# Nanobody design against a CSD domain-containing protein

The target was a CSD domain-containing protein from the Terrabacteria group.

Target sequence: MVDGVCVWWSDEDGWGALRSDEVESDVFVHFSDVDMTGYRSLRAGQRVRFELEPYPRGQDGYFFRAHNVVMI

Starting nanobody: EVQLVESGGGVVQPGGSLRLSCAASGFTISNYMLYWYRQAAGIERELIAYITSGGSTWYVDSVKGRFTISRDNSENTMYLQMNSLRAEDTGLYYCARGNGSRRYGAANIDDYLHWGQGTLVTVSS

This is the structural model for those sequences.
């Protein structure tokens, strides 16, 4: 598990990016990977904890993706 | 002047163990995410493990439970402990460091890494 912060989020697309001091590049996050009840979204500045995985299909230049993202 | 030098490769029988080392110079590993890749003949390099600067690890399924990545910041060295080795683990093993980009272009991540020269692991019956 890795701690980080949401740096931006698009409600229109349902995805955004996370940043962590442990990871040299930003991390892709899709709304389906956000573990919360109701409408799944994040906002810039939200502190999170997540599982870091490689993202071999890479979207928009991201090489990592987050799973099991929880707000902290 | 950034250098990564792998060592510890060799010939081992199936079921055996090896410990690879990646000695770093020109930078302090404590601030960097570090990777192990391997390459068998005729195949593209495969990411097999990484460790974040905070110590979180990831392994590809084919090595999970058999290989352990670690770092020793006081020795500026990363390790790969390889147990229960199989013939398909034969290959050239590389360590690598990220280049510090927050977002890469559309290319593979390995285009943005600093690479070592590799150490050969041969698992033979």
């Amino acid at each position: 598990m890795v701690d980080g912060v949401c740096v931006w989020w698009s409600d229109e697309d349902g995805w955004g990016a996370l940043r962590s001091d442990e990871v040299e590049s930003d991390v892709f996050v899709h709304f389906s990977d956000v573990d919360m009840t109701g409408y799944r979204s994040l906002r810039a500045g939200q502190r999170v904890r997540f599982e870091l995985e490689p993202y071999p299909r890479g979207q928009d230049g991201y090489f990592f993706r987050a799973h099991n993202v929880v707000m902290i | 002047e950034v250098q990564l030098v792998e060592s510890g490769g060799g010939v081992v029988q199936p079921g055996g163990s090896l410990r690879l080392s990646c000695a770093a110079s020109g930078f302090t590993i404590s601030n960097y995410m570090l990777y192990w890749y391997r390459q068998a003949a005729g195949i593209e390099r495969e990411l097999i493990a990484y460790i974040t600067s905070g110590g979180s690890t990831w392994y590809v399924d084919s090595v999970k439970g058999r290989f352990t990545i670690s770092r020793d910041n006081s020795e500026n060295t990363m390790y790969l402990q390889m147990n229960s080795l199989r013939a398909e683990d034969t290959g050239l093993y590389y360590c690598a460091r990220g280049n510090g980009s927050r977002r890469y272009g559309a290319a593979n991540i390995d285009d943005y890494l600093h690479w070592g020269q590799g150490t050969l692991v041969t698992v033979s019956s």

Every structure and effect described here was predicted computationally, not measured.

## Trial 1: Gly105Phe

Gly105Phe, in the binder's CDR3, left predicted binding about the same. The glycine had only grazed target Gly61, whereas the new ring lay against target Tyr62. Target Glu24 meanwhile traded hydrogen bonds from the backbones of binder Met33 and Gly100 for one from Tyr35. The starting design remained the template.

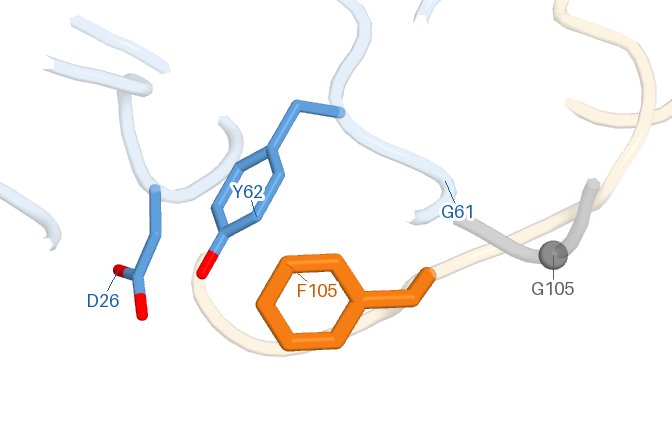
Gly105Phe near target Asp26, Gly61 and Tyr62, with the old residue overlaid in gray, the new one in orange and the target's residues in blue. In every panel, a dashed line is a polar contact in that particular model; a bond that most other predictions lack is treated as absent in the text.

## Trial 2: Tyr104Arg/Gly105Phe/Ala107Gly

Tyr104Arg/Gly105Phe/Ala107Gly, all in CDR3, was predicted to improve binding and became the template. The old residues had made little or no contact. Arg104 now hydrogen-bonded to the backbone of target Asp60 and leaned on Tyr62, while binder Phe105 met target Ser25 and Phe63 and paired backbones with Gly61. A flexible Gly107 may have helped the loop settle, but no single change could be credited.

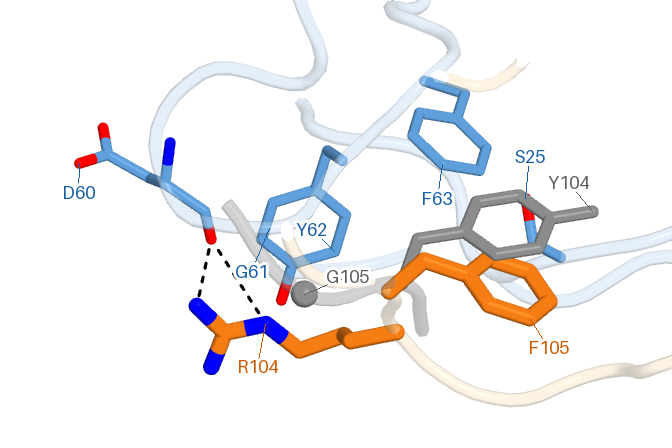
Tyr104Arg and Gly105Phe with target Ser25 and Asp60 through Phe63.

## Trial 3: Gly98Pro

With Gly98Pro, near the start of CDR3, predicted binding was weaker. Proline pressed against target Glu24, which glycine had only brushed, but the backbone of binder Asn99 lost its hydrogen bond to that glutamate. The rigid ring probably disturbed the loop, and new contacts with target Pro56 did not compensate.

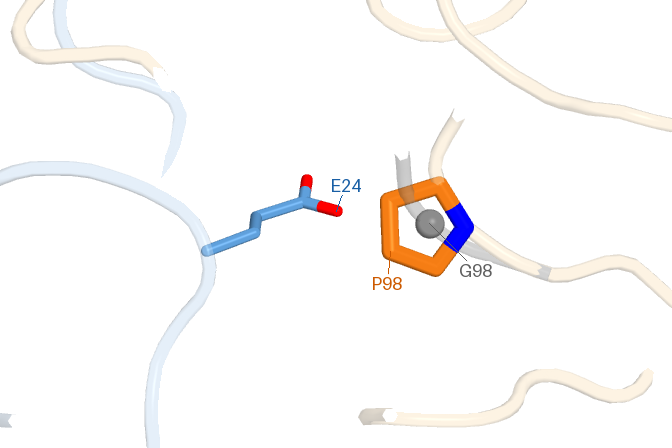
Gly98Pro beside target Glu24.

## Trial 4: Ser56Tyr

The CDR2 change Ser56Tyr was computed to be favorable and was carried forward. Serine had hydrogen-bonded to target Glu22 and the Met1 backbone. Tyrosine instead covered target Met1, Val2, Glu51 and Leu52, with hydrogen bonds to Glu51 and the Leu52 backbone. This patch seemed to suit a ring that buries nonpolar surface and ends in a polar group.

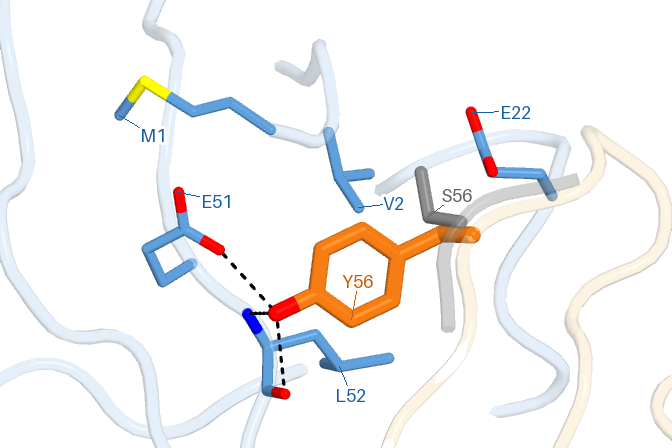
Ser56Tyr among target Met1, Val2, Glu22, Glu51 and Leu52.

## Trial 5: Ser53Asp/Trp58Tyr/Phe105Ala

Ser53Asp/Trp58Tyr/Phe105Ala, spanning CDR2 and CDR3, was predicted to impair binding. Binder Ser53 had skimmed target Asp21 and Glu22; aspartate made no lasting contact, perhaps repelled by those acids. Tyr58 retained tryptophan's target partners, Glu53 and Pro54, with a smaller ring, and Ala105 no longer reached target Ser25. Binder Arg102 also lost its salt bridge to target Asp21.

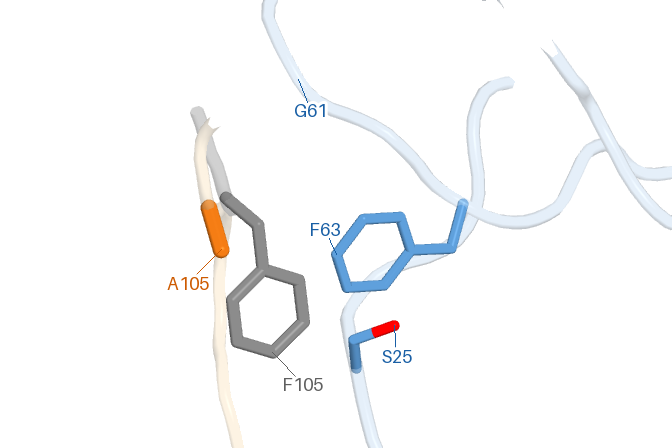
Phe105Ala with target Ser25, Gly61 and Phe63.

## Trial 6: Phe105Ala

On its own, Phe105Ala was computed to be neutral, so the template kept phenylalanine. Alanine still touched target Phe63 but gave up Ser25 and the Gly61 backbone bond, while binder Ser101 and Ile109 picked up target Glu24 and Phe64, respectively. The ring appeared dispensable, which implicated the CDR2 changes in the previous trial.

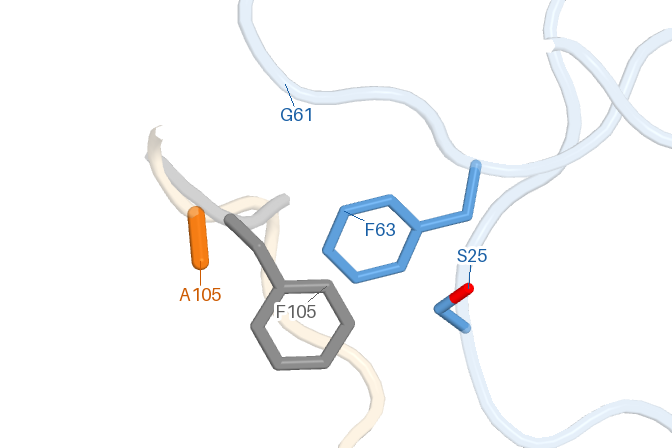
Phe105Ala beside target Ser25, Gly61 and Phe63.

## Trial 7: Gly54Tyr/Arg103Lys

Predicted binding weakened with Gly54Tyr/Arg103Lys. In CDR2, tyrosine rested on target Glu22 more fully than glycine had; in CDR3, lysine lost arginine's faint contact with target Ser25 and Asp26. Neighboring Arg102 gave up its backbone bond to target Glu24 and approached target Arg19, so repulsion between like charges may have contributed.

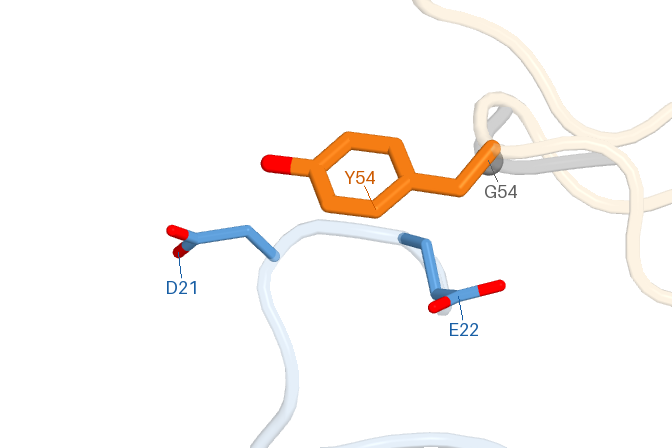
Gly54Tyr near target Asp21 and Glu22.

## Trial 8: Tyr50Pro/Gly98Arg/Leu113Tyr

Tyr50Pro/Gly98Arg/Leu113Tyr was computed to be strongly unfavorable. In CDR2, Tyr50 had spanned target Leu52, Pro54 and Phe64, whereas proline reached only Pro54. Both new CDR3 residues hydrogen-bonded to target Glu24, but binder Asn99 lost its bond there and Arg102 its salt bridge. Uncovering the hydrophobic patch was a plausible cost, though the three changes were not separated.

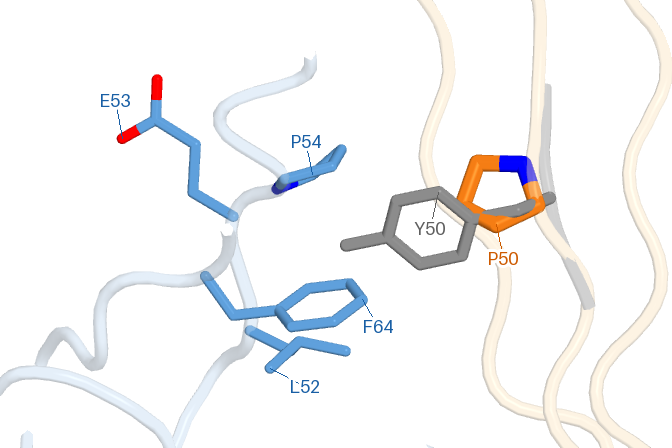
Tyr50Pro facing target Leu52, Glu53, Pro54 and Phe64.

## Trial 9: Tyr50Phe/Phe105Ala

Tyr50Phe/Phe105Ala gave stronger predicted binding, and both changes entered the template. Phe50 preserved the ring contacts with target Leu52, Pro54 and Phe64, shedding only the hydrogen bond to the Leu52 backbone. Ala105 held target Gly61 and Phe63, and binder Ile109 gained target Phe64. Since Phe105Ala alone had been neutral, Tyr50Phe was the likelier source of the gain; perhaps the hydroxyl's bond had not repaid the cost of removing it from water.

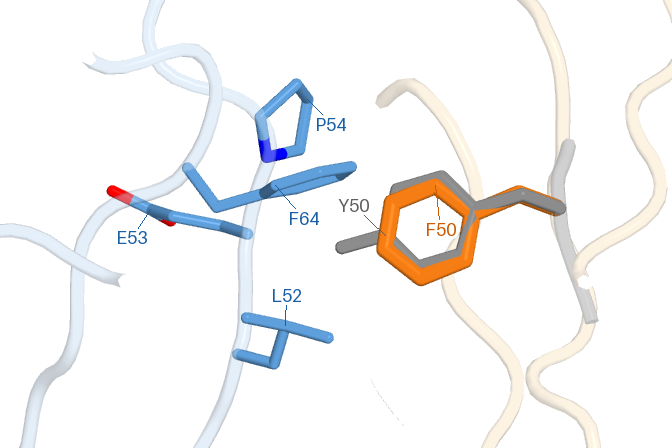
Tyr50Phe facing target Leu52, Glu53, Pro54 and Phe64.

## Trial 10: Gly54Ser/Trp58Tyr/Ile109Ala

Gly54Ser/Trp58Tyr/Ile109Ala was predicted to impair binding severely. Serine added a hydrogen bond to target Glu22, and Tyr58 stayed on target Glu53 and Pro54. In CDR3, however, Ala109 reached only target Phe63, where isoleucine had also covered Phe64, and the loop's hold on target Gly61 loosened. Shrinking two hydrophobic side chains probably outweighed the added bond.

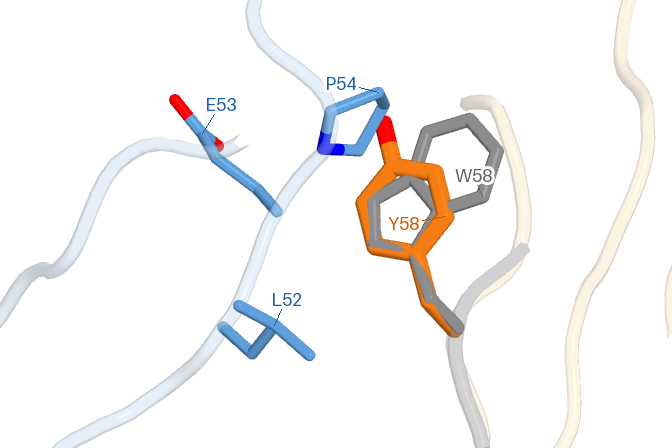
Trp58Tyr alongside target Leu52, Glu53 and Pro54.

## Trial 11: Tyr56Lys/Trp58Tyr/Gly107Leu

Predicted binding was far weaker after Tyr56Lys/Trp58Tyr/Gly107Leu. The binder could not be placed reliably, so there were no new contacts to interpret. Lysine would be a poor substitute for Tyr56's broad ring over target Met1, Val2 and Leu52, but either other change could also have mattered.

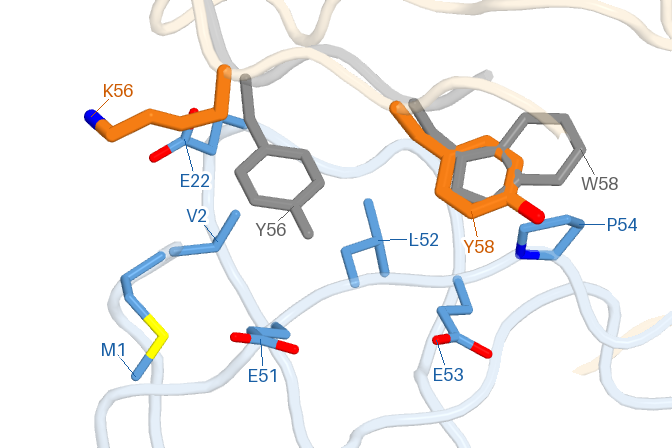
Tyr56Lys and Trp58Tyr with target Met1, Val2, Glu22 and Glu51 through Pro54.

## Trial 12: Gly107Tyr

Gly107Tyr, in CDR3, was computed to be unfavorable. Glycine had lightly touched target Phe63, while tyrosine found no stable partner. Binder Arg102 and Ala105 lost their backbone bonds to target Glu24 and Gly61, respectively, suggesting that the loop's fit depended on a small or flexible residue here.

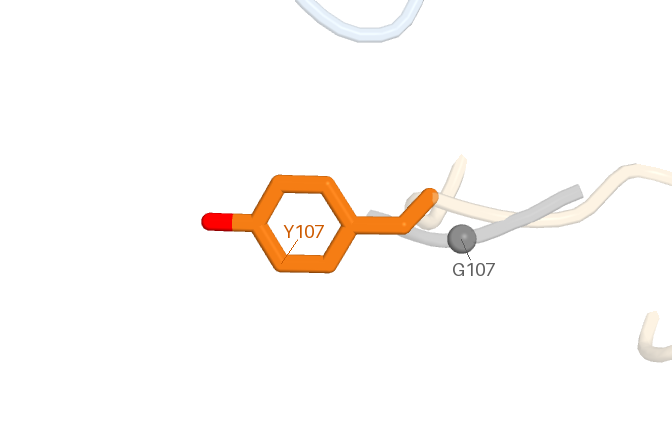
Gly107Tyr, with no target residue near enough to draw.

## Trial 13: Phe50Tyr/Gly100Pro/Ile109Ala

The combination Phe50Tyr/Gly100Pro/Ile109Ala weakened predicted binding. Tyr50 recovered its bond to the backbone of target Leu52, while Ala109 again fell short of target Phe64. Pro100, in CDR3, met target Glu24 as faintly as glycine had, and binder Arg102 lost its backbone bond to that residue. Any of the three could have contributed.

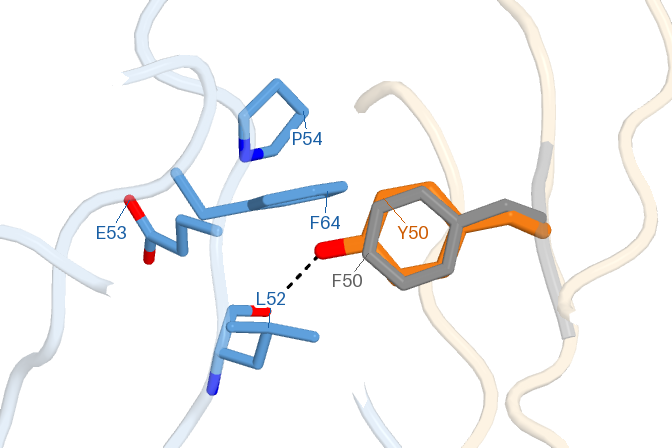
Phe50Tyr with target Leu52, Glu53, Pro54 and Phe64.

## Trial 14: Thr52Tyr

Thr52Tyr, in CDR2, was predicted to impair binding greatly. Threonine had nestled against target Glu22 and hydrogen-bonded to it. With tyrosine, no trustworthy arrangement of the complex emerged, so one could only infer that the ring was too large for the site.

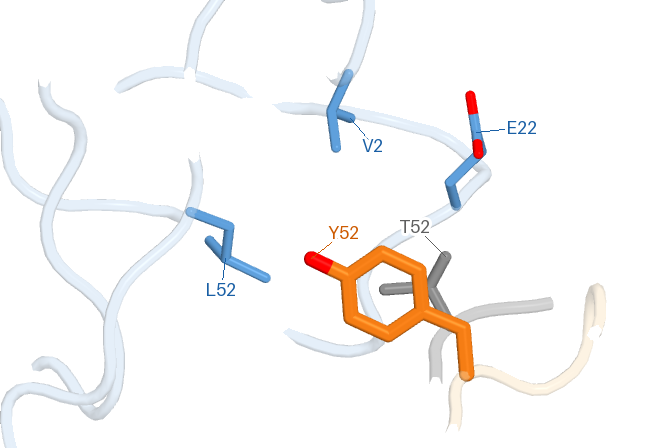
Thr52Tyr near target Val2, Glu22 and Leu52.

## Trial 15: Met33Asn/Tyr56Trp

For Met33Asn/Tyr56Trp, predicted binding was much weaker, and the complex was too uncertain to read. Met33, in CDR1, had lain against target Val23, Glu24 and Phe64, a partly nonpolar surface that a short, polar asparagine would probably cover poorly. Tryptophan also lacked the hydroxyl that binder Tyr56 had offered target Glu51.

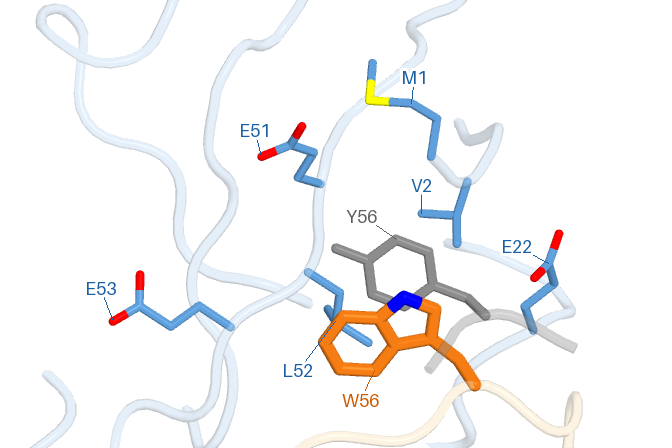
Tyr56Trp among target Met1, Val2, Glu22 and Glu51 through Glu53.

## Trial 16: Ser101Gly/Ile109Ala

Ser101Gly/Ile109Ala, both in CDR3, was computed to be unfavorable. Glycine lost serine's backbone pairing with target Ser25, and alanine kept target Phe63 but not Phe64. Every design carrying Ile109Ala had fared worse, consistent with a need for the longer side chain, although that change was never tried alone.

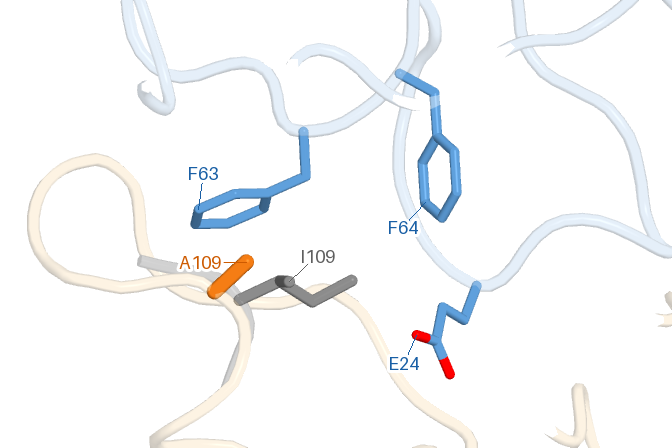
Ile109Ala with target Glu24, Phe63 and Phe64.

## The best design

The best design came from trial 9 and differed from the start by Tyr50Phe/Ser56Tyr/Tyr104Arg/Gly105Ala/Ala107Gly. Its predicted binding was far stronger than the starting nanobody's, with a confidently modelled interface.

Final sequence: EVQLVESGGGVVQPGGSLRLSCAASGFTISNYMLYWYRQAAGIERELIAFITSGGYTWYVDSVKGRFTISRDNSENTMYLQMNSLRAEDTGLYYCARGNGSRRRAAGNIDDYLHWGQGTLVTVSS

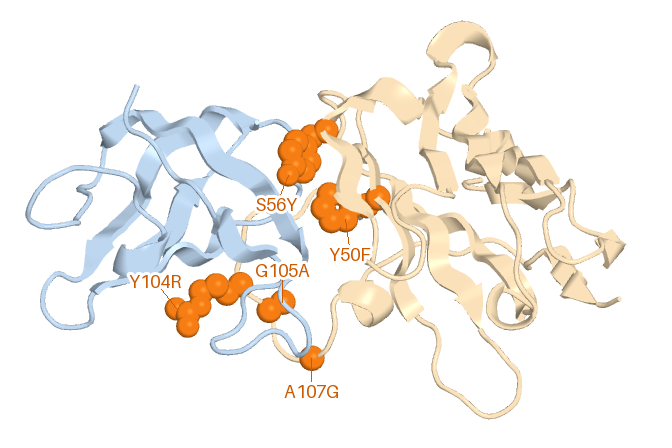
The whole final complex, with the target pale blue, the binder pale orange and the changed side chains as orange spheres.

## What this target wants

The predictions favored aromatic coverage from CDR2: phenylalanine at 50 on target Leu52, Pro54 and Phe64, and tyrosine at 56 packing on the target's N-terminus while hydrogen-bonding to Glu51. Binder Trp58, Met33 and Ile109 extended the hydrophobic contact, though the evidence for each came from combined changes. Binder position 52 suited a compact, polar threonine beside target Glu22.

In CDR3, they favored backbone bonds to target Glu24, Ser25 and Gly61, with Arg102 pairing with target Asp21 and Arg104 reaching the backbone of target Asp60. Alanine sufficed at 105, and glycine suited 98 and 107.

They disfavored bulk at binder positions 52 and 107 and proline at 98. Less certainly, they also argued against proline at 50, shortening Ile109, and placing an acid at 53 next to the target's acidic loop.